# Substitutions in a minibinder against a Halomonas regulatory protein

The target was a regulatory protein from Halomonas.

Target sequence: MTDIAQQTLSQAPEPAVSVPTRPVTLRDVIKDCGGASAVAAGMGVAAPSVYGWMSQGHLPLSELHGKTNYSDQLAAMQQSMRLSAVEIRRLGLRL

Starting minibinder: SEEFLRSYLGADAFERVAAKMKEIFDRLKKERPGISLEAIADFAHRNYGIPRDYYIFLVKVLVLENQ

Co-folded model of the target and the binder:
């Protein structure tokens, strides 16, 4: 049961982590990975690039070109969240 | 390539994204035949939150290359 969520309308169950009050964002994921500096160090990219991803809410276009795999690395770095790489990729599409 | 994007997003999300992007493109082209891709991307960004560069790239791959 994925509860990304649409809403907990009138009688949502009480799972601890499953029903956010707002949509999960790329910023949330990066914070769960240890923050922009830790992500930058772990991925070998400049910290300003990571801050840019957080501000824009999406990974760079190189991901769609297949030139980078940042989504796979973020998935592996999550501390308590458990989004798959595919779920992370979808965050920026807003569709 | 389309095959890469299908794997990258997962088949279900890929189909929804492709369909939505084509729907927006076809609607605006029908309403304003001379509209630029950039203007369509701006519309998509304003109305759906789609990153502008993402829309342009995906339309080129998924809609225009199949025309």
């Amino acid at each position: 049961m994925t509860d990304i969520a649409q809403q907990t309308l009138s009688q949502a169950p009480e799972p601890a982590v499953s029903v956010p009050t707002r949509p999960v964002t790329l910023r949330d994921v990066i914070k769960d990975c240890g923050g922009a500096s830790a992500v930058a160090a772990g991925m070998g990219v400049a910290a300003p690039s990571v801050y840019g991803w957080m501000s824009q809410g999406h990974l760079p276009l190189s991901e769609l070109h297949g030139k980078t795999n940042y989504s796979d690395q973020l998935a592996a770095m999550q501390q308590s969240m458990r989004l798959s790489a595919v779920e992370i990729r979808r965050l920026g599409l807003r569709l | 390539s389309e095959e890469f994007l299908r794997s990258y997003l997962g088949a279900d999300a890929f189909e929804r994204v492709a369909a939505k992007m084509k729907e927006i493109f076809d609607r605006l082209k029908k309403e304003r035949p001379g509209i630029s891709l950039e203007a369509i991307a701006d519309f998509a960004h304003r109305n759906y939150g789609i990153p502008r560069d993402y829309y342009i790239f995906l339309v080129k791959v998924l809609v225009l290359e199949n025309q």

None of these binders was made or assayed, so every structure and binding effect described here is a computed prediction.

## Lys20→Ile

Lys20→Ile was predicted to leave binding essentially unchanged. In the binder's second helix, lysine had rested against target Leu95, and isoleucine did the same, although binder Ile50 lost its contact with that leucine. The contact probably relied on the hydrocarbon part of lysine, which isoleucine could replace. The starting sequence remained the working design.

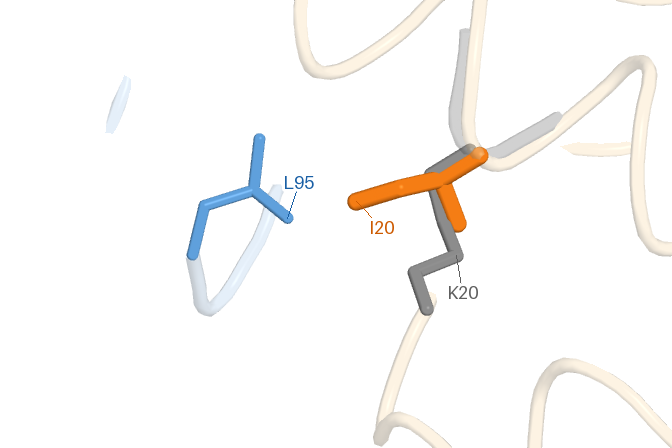
Lys20→Ile beside target Leu95, with the old side chain in gray, the new one in orange and the target in blue. Throughout, dashed lines are the polar contacts of just the one model drawn; the text follows the consensus of the predictions, so the two can differ.

## Leu9→Lys

The Leu9→Lys mutant was predicted to bind far more weakly and was dropped. Leu9, in the binder's first helix, had lain against target Leu93 while its backbone hydrogen-bonded to target Arg90. The mutant could not be placed reliably on the target. A likely reason is that lysine brought a positive charge into a hydrophobic contact bordered by arginines.

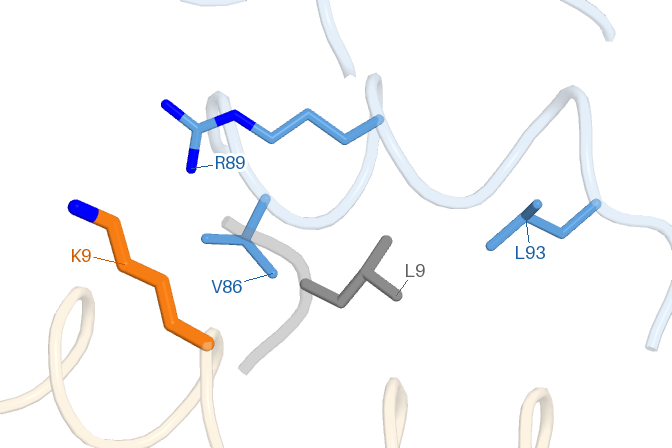
Leu9→Lys overlaid on the earlier design's pose, with target Val86, Arg89 and Leu93.

## Asp53→Met

Asp53→Met was predicted to be tolerated, without a gain that would change the working design. Aspartate in the fourth helix had sat against target Leu61, whereas methionine only grazed it. Elsewhere, binder Tyr48 picked up a contact with target Leu95. A more hydrophobic side chain next to a leucine did not automatically give closer packing.

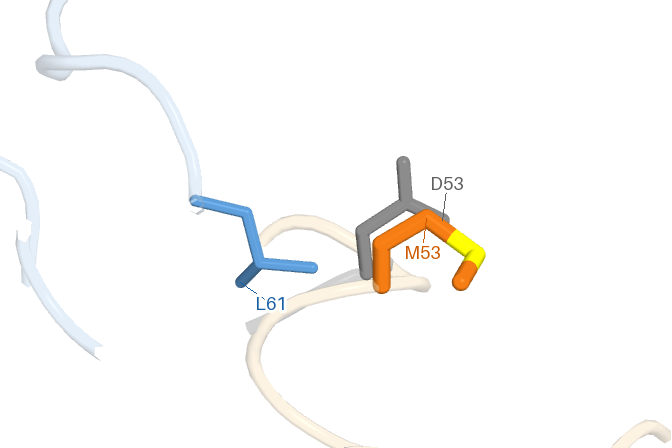
Asp53→Met next to target Leu61.

## Tyr8→Asp

With Tyr8→Asp, the modelled interface deteriorated sharply. This first-helix tyrosine had hydrogen-bonded to target Glu63, leaned on Glu63, Leu64 and Arg89, and used its backbone to bond to Arg89. The mutant had no dependable binding position and was discarded. Aspartate presumably removed the ring's packing surface while putting a negative charge near the target's glutamate.

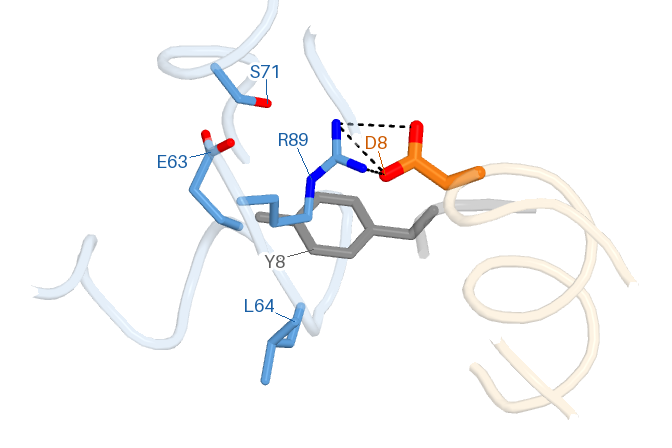
Tyr8→Asp among target Glu63, Leu64, Ser71 and Arg89.

## Gly10→Pro + Ala13→Leu + Val17→Glu

The combination Gly10→Pro + Ala13→Leu + Val17→Glu was predicted to be severely damaging and was not kept. Gly10, in a binder loop, had brushed target Val86 and Arg90. In the second helix, Ala13 had touched target Arg90 and Val17 target Leu95. The mutant's placement was uncertain. Proline may have strained the loop, or glutamate may have spoiled a hydrophobic contact, but the effects could not be separated.

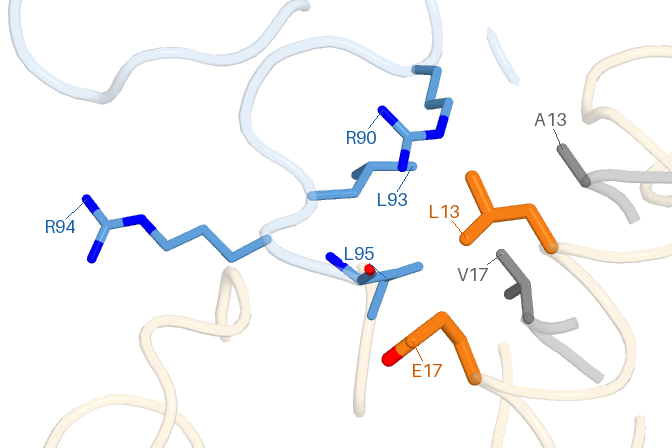
Val17→Glu and Ala13→Leu with target Arg90, Leu93, Arg94 and Leu95.

## Tyr8→Gln + Pro51→Gln

Much weaker binding was predicted for Tyr8→Gln + Pro51→Gln, so the working design stood. Besides replacing the tyrosine at target Glu63, Leu64 and Arg89, this mutant replaced a loop proline that had nestled against target His58 and Gly92. No trustworthy arrangement emerged. Glutamine can form hydrogen bonds, but it probably could not reproduce the shape of one or both rings.

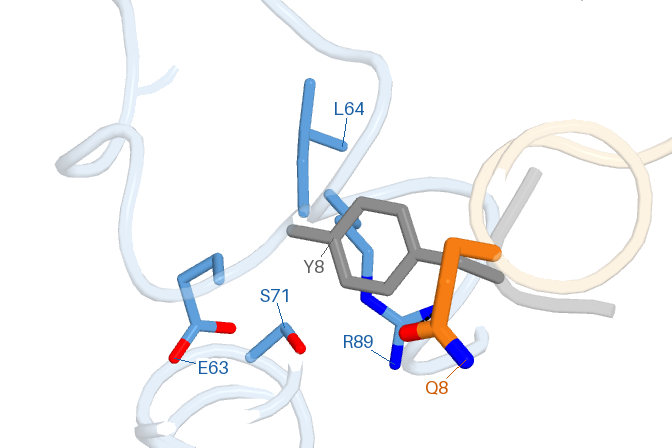
Tyr8→Gln near target Glu63, Leu64, Ser71 and Arg89.

## Phe4→Val + Lys20→Ile + Asp53→Val

Phe4→Val + Lys20→Ile + Asp53→Val was predicted to be damaging and was set aside. Phe4, in the first helix, had covered target Leu64 and Gly66, while the other two positions had met target Leu95 and Leu61. The new contacts could not be read with confidence. Because Lys20→Ile had been neutral alone, suspicion fell on the valines, which are small and less suited to helices.

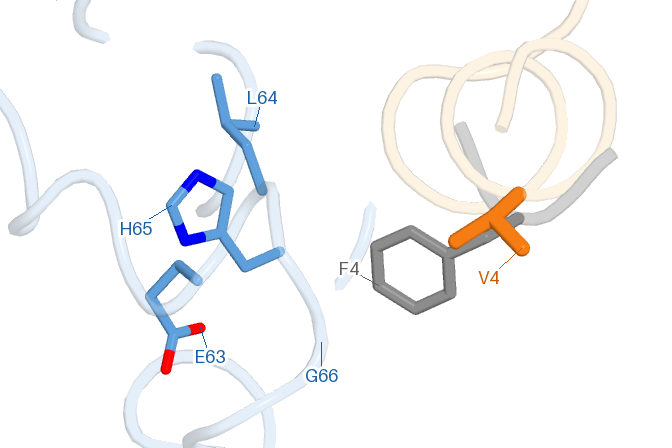
Phe4→Val beside target Glu63, Leu64, His65 and Gly66.

## Phe4→Asn + Tyr8→Ile

The modelled interface deteriorated with Phe4→Asn + Tyr8→Ile, and neither was retained. Asparagine gave up the contacts with target Leu64 and Gly66 and only skimmed His65. Isoleucine still met target Leu64 and Arg89 and kept the backbone bond, but no longer engaged Glu63. Binder Leu9 also lost its backbone bond to target Arg90, and binder Arg16 came close to that like-charged arginine. Removing both rings appeared to disturb the neighboring positions too.

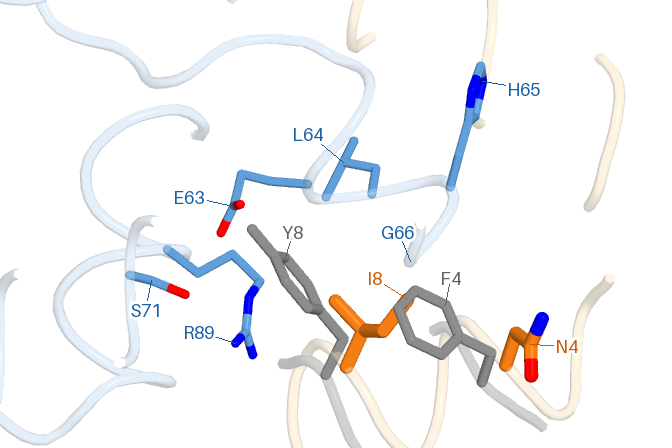
Tyr8→Ile and Phe4→Asn with target Glu63, Leu64, His65, Gly66 and Arg89.

## Leu9→Met + Arg16→Trp + Asp53→Phe

The Leu9→Met + Arg16→Trp + Asp53→Phe mutant was predicted to bind more weakly and was rejected. Leu9 had engaged target Arg90 and Leu93, and Asp53 target Leu61, while Arg16 in the second helix had no consistent partner. The mutant's binding position was unresolved, leaving the cause unclear, but extra hydrophobic bulk evidently was not enough.

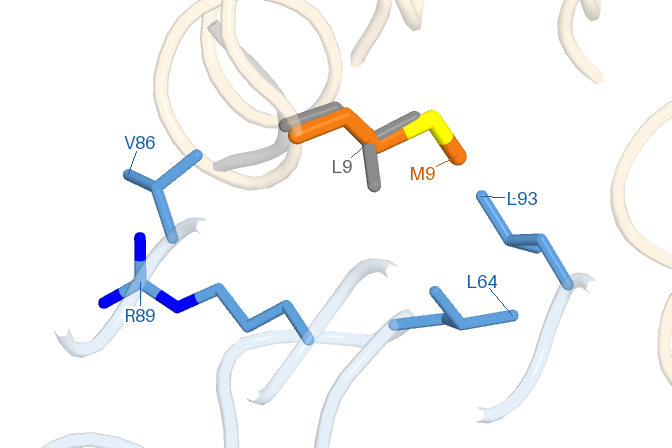
Leu9→Met among target Leu64, Val86, Arg89 and Leu93.

## Asp53→Glu + Phe57→Tyr

The Asp53→Glu + Phe57→Tyr mutant was predicted to bind more tightly and became the working design. Both fourth-helix positions kept their partners, target Leu61 for residue 53 and target Leu64 and His65 for residue 57, so the contacts did not explain the gain. Glutamate favors helices more than aspartate does, and tyrosine adds a polar tip while preserving the ring. Either might have helped.

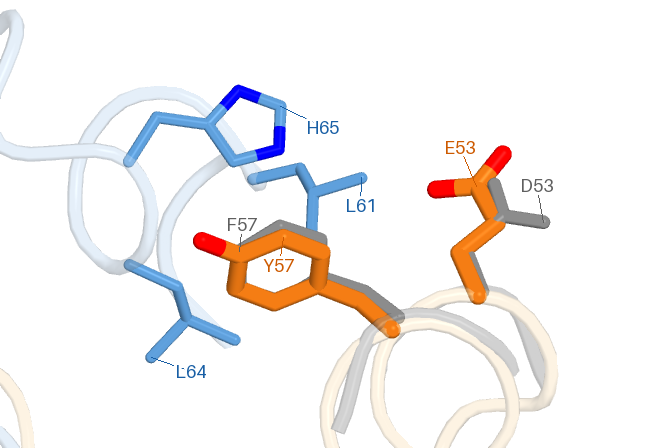
Phe57→Tyr and Asp53→Glu facing target Leu61, Leu64 and His65.

## Tyr57→Thr

Tyr57→Thr was predicted to be highly damaging, so the tyrosine stayed. Threonine still reached target Leu64 but lost His65, and binder Tyr8 lost its hydrogen bond to target Glu63. A new salt bridge from binder Asp12 to target Arg90 and a contact from binder Met21 to target Leu95 did not compensate. Position 57 seemed to need the reach of an aromatic ring.

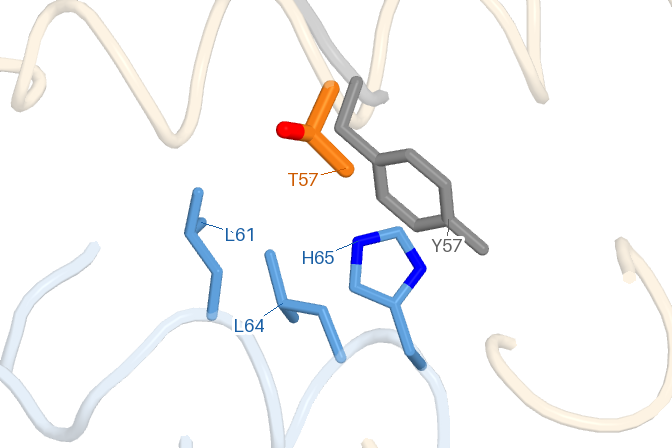
Tyr57→Thr near target Leu61, Leu64 and His65.

## Ala13→Phe

With Ala13→Phe, the modelled interface improved greatly, and the substitution was carried forward. Alanine had touched only target Arg90, whereas phenylalanine also reached Leu93. Binder Leu9 gained a contact with target Arg89 as well. The ring probably filled space that a methyl group had left open between the arginine and the leucine. The earlier loss with Ala13→Leu, made alongside two other substitutions, had therefore not ruled out a larger residue here.

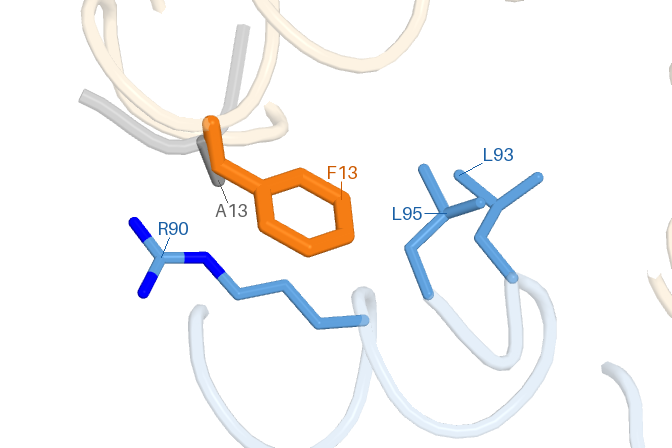
Ala13→Phe with target Arg90, Leu93 and Leu95.

## Arg32→Lys

Arg32→Lys made no appreciable difference to predicted binding and was not adopted. Neither side chain at this loop position held a lasting contact with the target. Both are positively charged, so a neutral result was consistent with a conservative swap outside the interface.

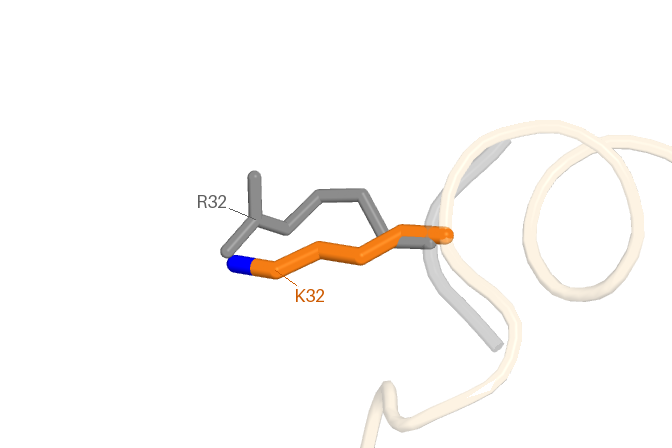
Arg32→Lys, with no target residue near enough to draw.

## Phe4→Leu + Tyr8→Glu + Gly10→Gln

Far weaker binding was predicted for Phe4→Leu + Tyr8→Glu + Gly10→Gln, which was discarded. The binder shifted, and positions 4 and 8 lost their hold on the target. Where glycine had skimmed target Val86 and Arg90, Gln10 touched Gly66 and hydrogen-bonded to Arg89 and the backbone of Glu63 and Leu64.

Binder Arg6 gained a salt bridge to target Asp72, and binder Phe13 met target Leu64, which binder Leu5 no longer touched. Binder Leu9 gained target Val86 but lost its Arg89 contact and its backbone bond to Arg90. The new polar bonds apparently could not replace the original seating of the first helix.

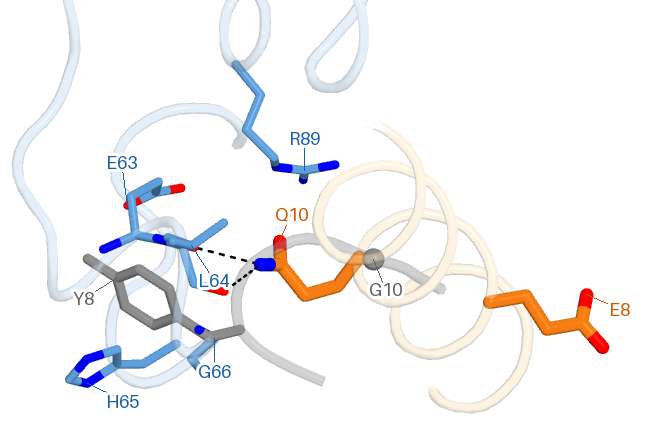
Gly10→Gln and Tyr8→Glu, with the old binder overlaid on the new pose, near target Glu63, Leu64, Gly66 and Arg89.

## Gly34→Ser

Gly34→Ser was predicted to be tolerated but brought no advantage, leaving the working design unchanged. Neither residue engaged the target steadily, and this loop seemed able to accept a small side chain in place of glycine.

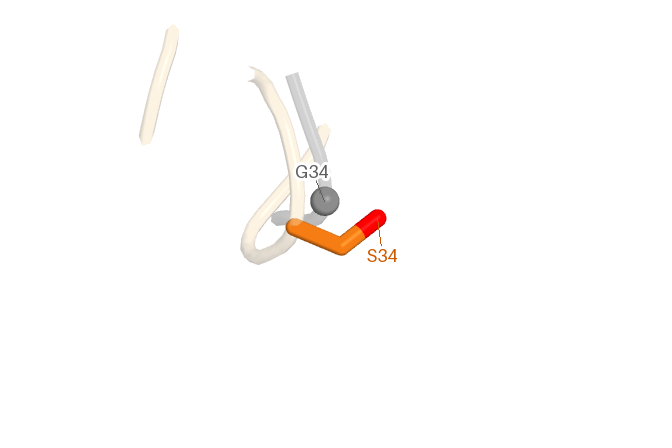
Gly34→Ser, with no target residue within drawing range.

## Lys29→Arg + Val63→Gly + Leu64→Trp

Lys29→Arg + Val63→Gly + Leu64→Trp was predicted to be advantageous, and all three entered the working design. Position 29 lay in the binder's second helix, and its positions 63 and 64 lay in a loop near the C-terminus. None contacted the target consistently before or after, although binder Val17 gained a contact with target Leu93. A subtle adjustment of the fold was possible, but the contacts gave no direct explanation, and no single substitution could be credited.

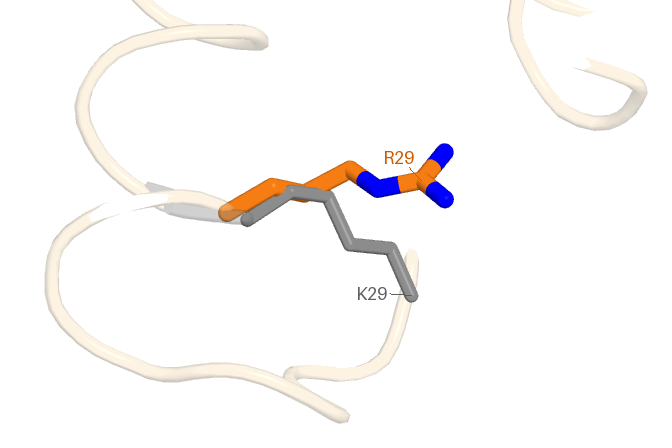
Lys29→Arg, with no target residue close enough to show.

## Pro51→His + Tyr54→Ile

The modelled interface deteriorated badly with Pro51→His + Tyr54→Ile, and the pair was dropped. Histidine retained target His58 but lost Gly92. Tyr54, in the fourth helix, had contacted target His58, Leu61, Leu64 and Leu93 and hydrogen-bonded to the backbone of Leu59. Isoleucine, shorter and without a hydroxyl, lost that bond and the Leu61 contact. Binder Val17 also separated from target Leu93. Losing the tyrosine was a plausible cause, though the proline substitution may have contributed.

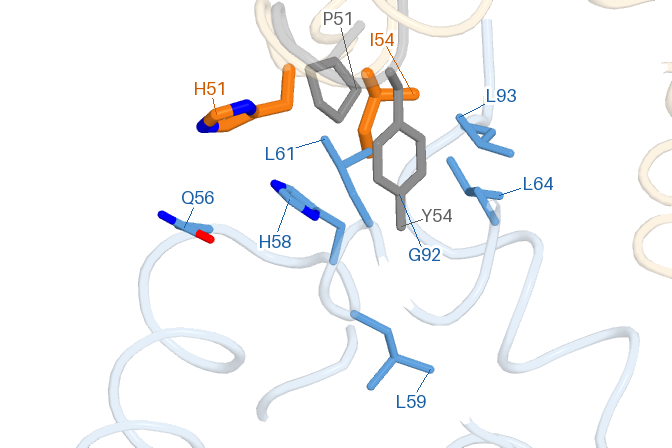
Tyr54→Ile and Pro51→His among target His58, Leu59, Leu61, Leu64, Gly92 and Leu93.

## Phe13→Asp + Lys20→Arg

The Phe13→Asp + Lys20→Arg mutant was predicted to bind much more weakly and was not kept. Aspartate stayed against target Arg90 and formed a salt bridge with it, but lost Leu93. Arg20 did not maintain lysine's contact with target Leu95. Binder Leu9 and Val17 also lost target Arg89 and Leu93, respectively. Together with the Ala13→Phe result, this suggested that hydrophobic coverage mattered more here than charge pairing, although position 20 may have shared the blame.

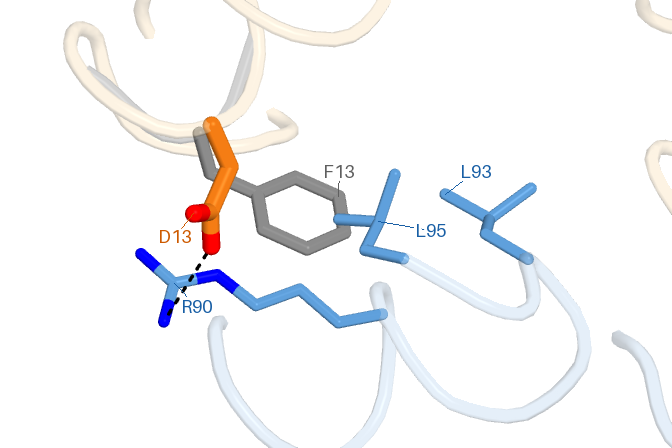
Phe13→Asp beside target Arg90, Leu93 and Leu95.

## The final design

The best design carried Ala13→Phe + Lys29→Arg + Asp53→Glu + Phe57→Tyr + Val63→Gly + Leu64→Trp. It was predicted to bind far more tightly than the starting minibinder, and its interface was modelled with confidence.

Final sequence: SEEFLRSYLGADFFERVAAKMKEIFDRLRKERPGISLEAIADFAHRNYGIPREYYIYLVKVLGWENQ

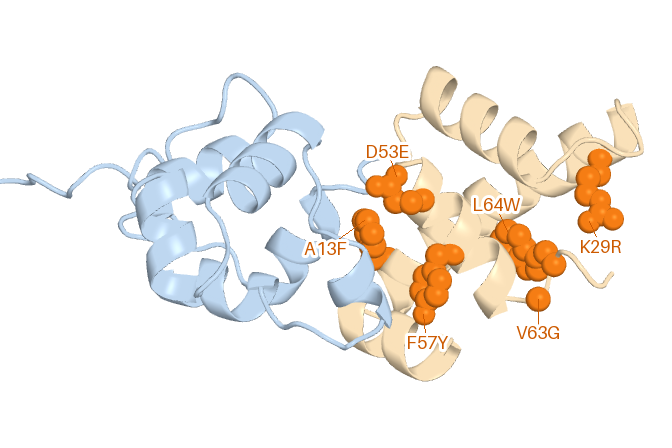
The whole final complex, with the target in pale blue, the binder in pale orange and the side chains that differ from the start as orange spheres.

## What this target wants from a binder

The predictions favored aromatic and aliphatic side chains covering target Leu61, Leu64, Leu93 and Leu95, supported by well-placed hydrogen bonds. In the binder's first helix, that meant Tyr8 bonding to target Glu63 and Leu9 lying against target Leu93, with their backbones engaging target Arg89 and Arg90. Binder Phe4 and Leu5 covered target Leu64, although neither was changed alone.

In the second helix, Phe13 across target Arg90 and Leu93 gave the clearest predicted gain from a single substitution. Binder Val17, Ile50 and either lysine or isoleucine at position 20 suited the surface around target Leu95. In and just before the fourth helix, the favored arrangement had Pro51 against target His58 and Gly92, Tyr54 bonding to the backbone of target Leu59, and an aromatic residue at 57 spanning target Leu64 and His65. Position 53 was more permissive, accepting aspartate, methionine or, alongside Tyr57, glutamate.

The predictions argued against putting charges at binder positions 8, 9 and probably 13, and against shrinking the interface aromatics. New salt bridges did not rescue any mutant that had given up this packing.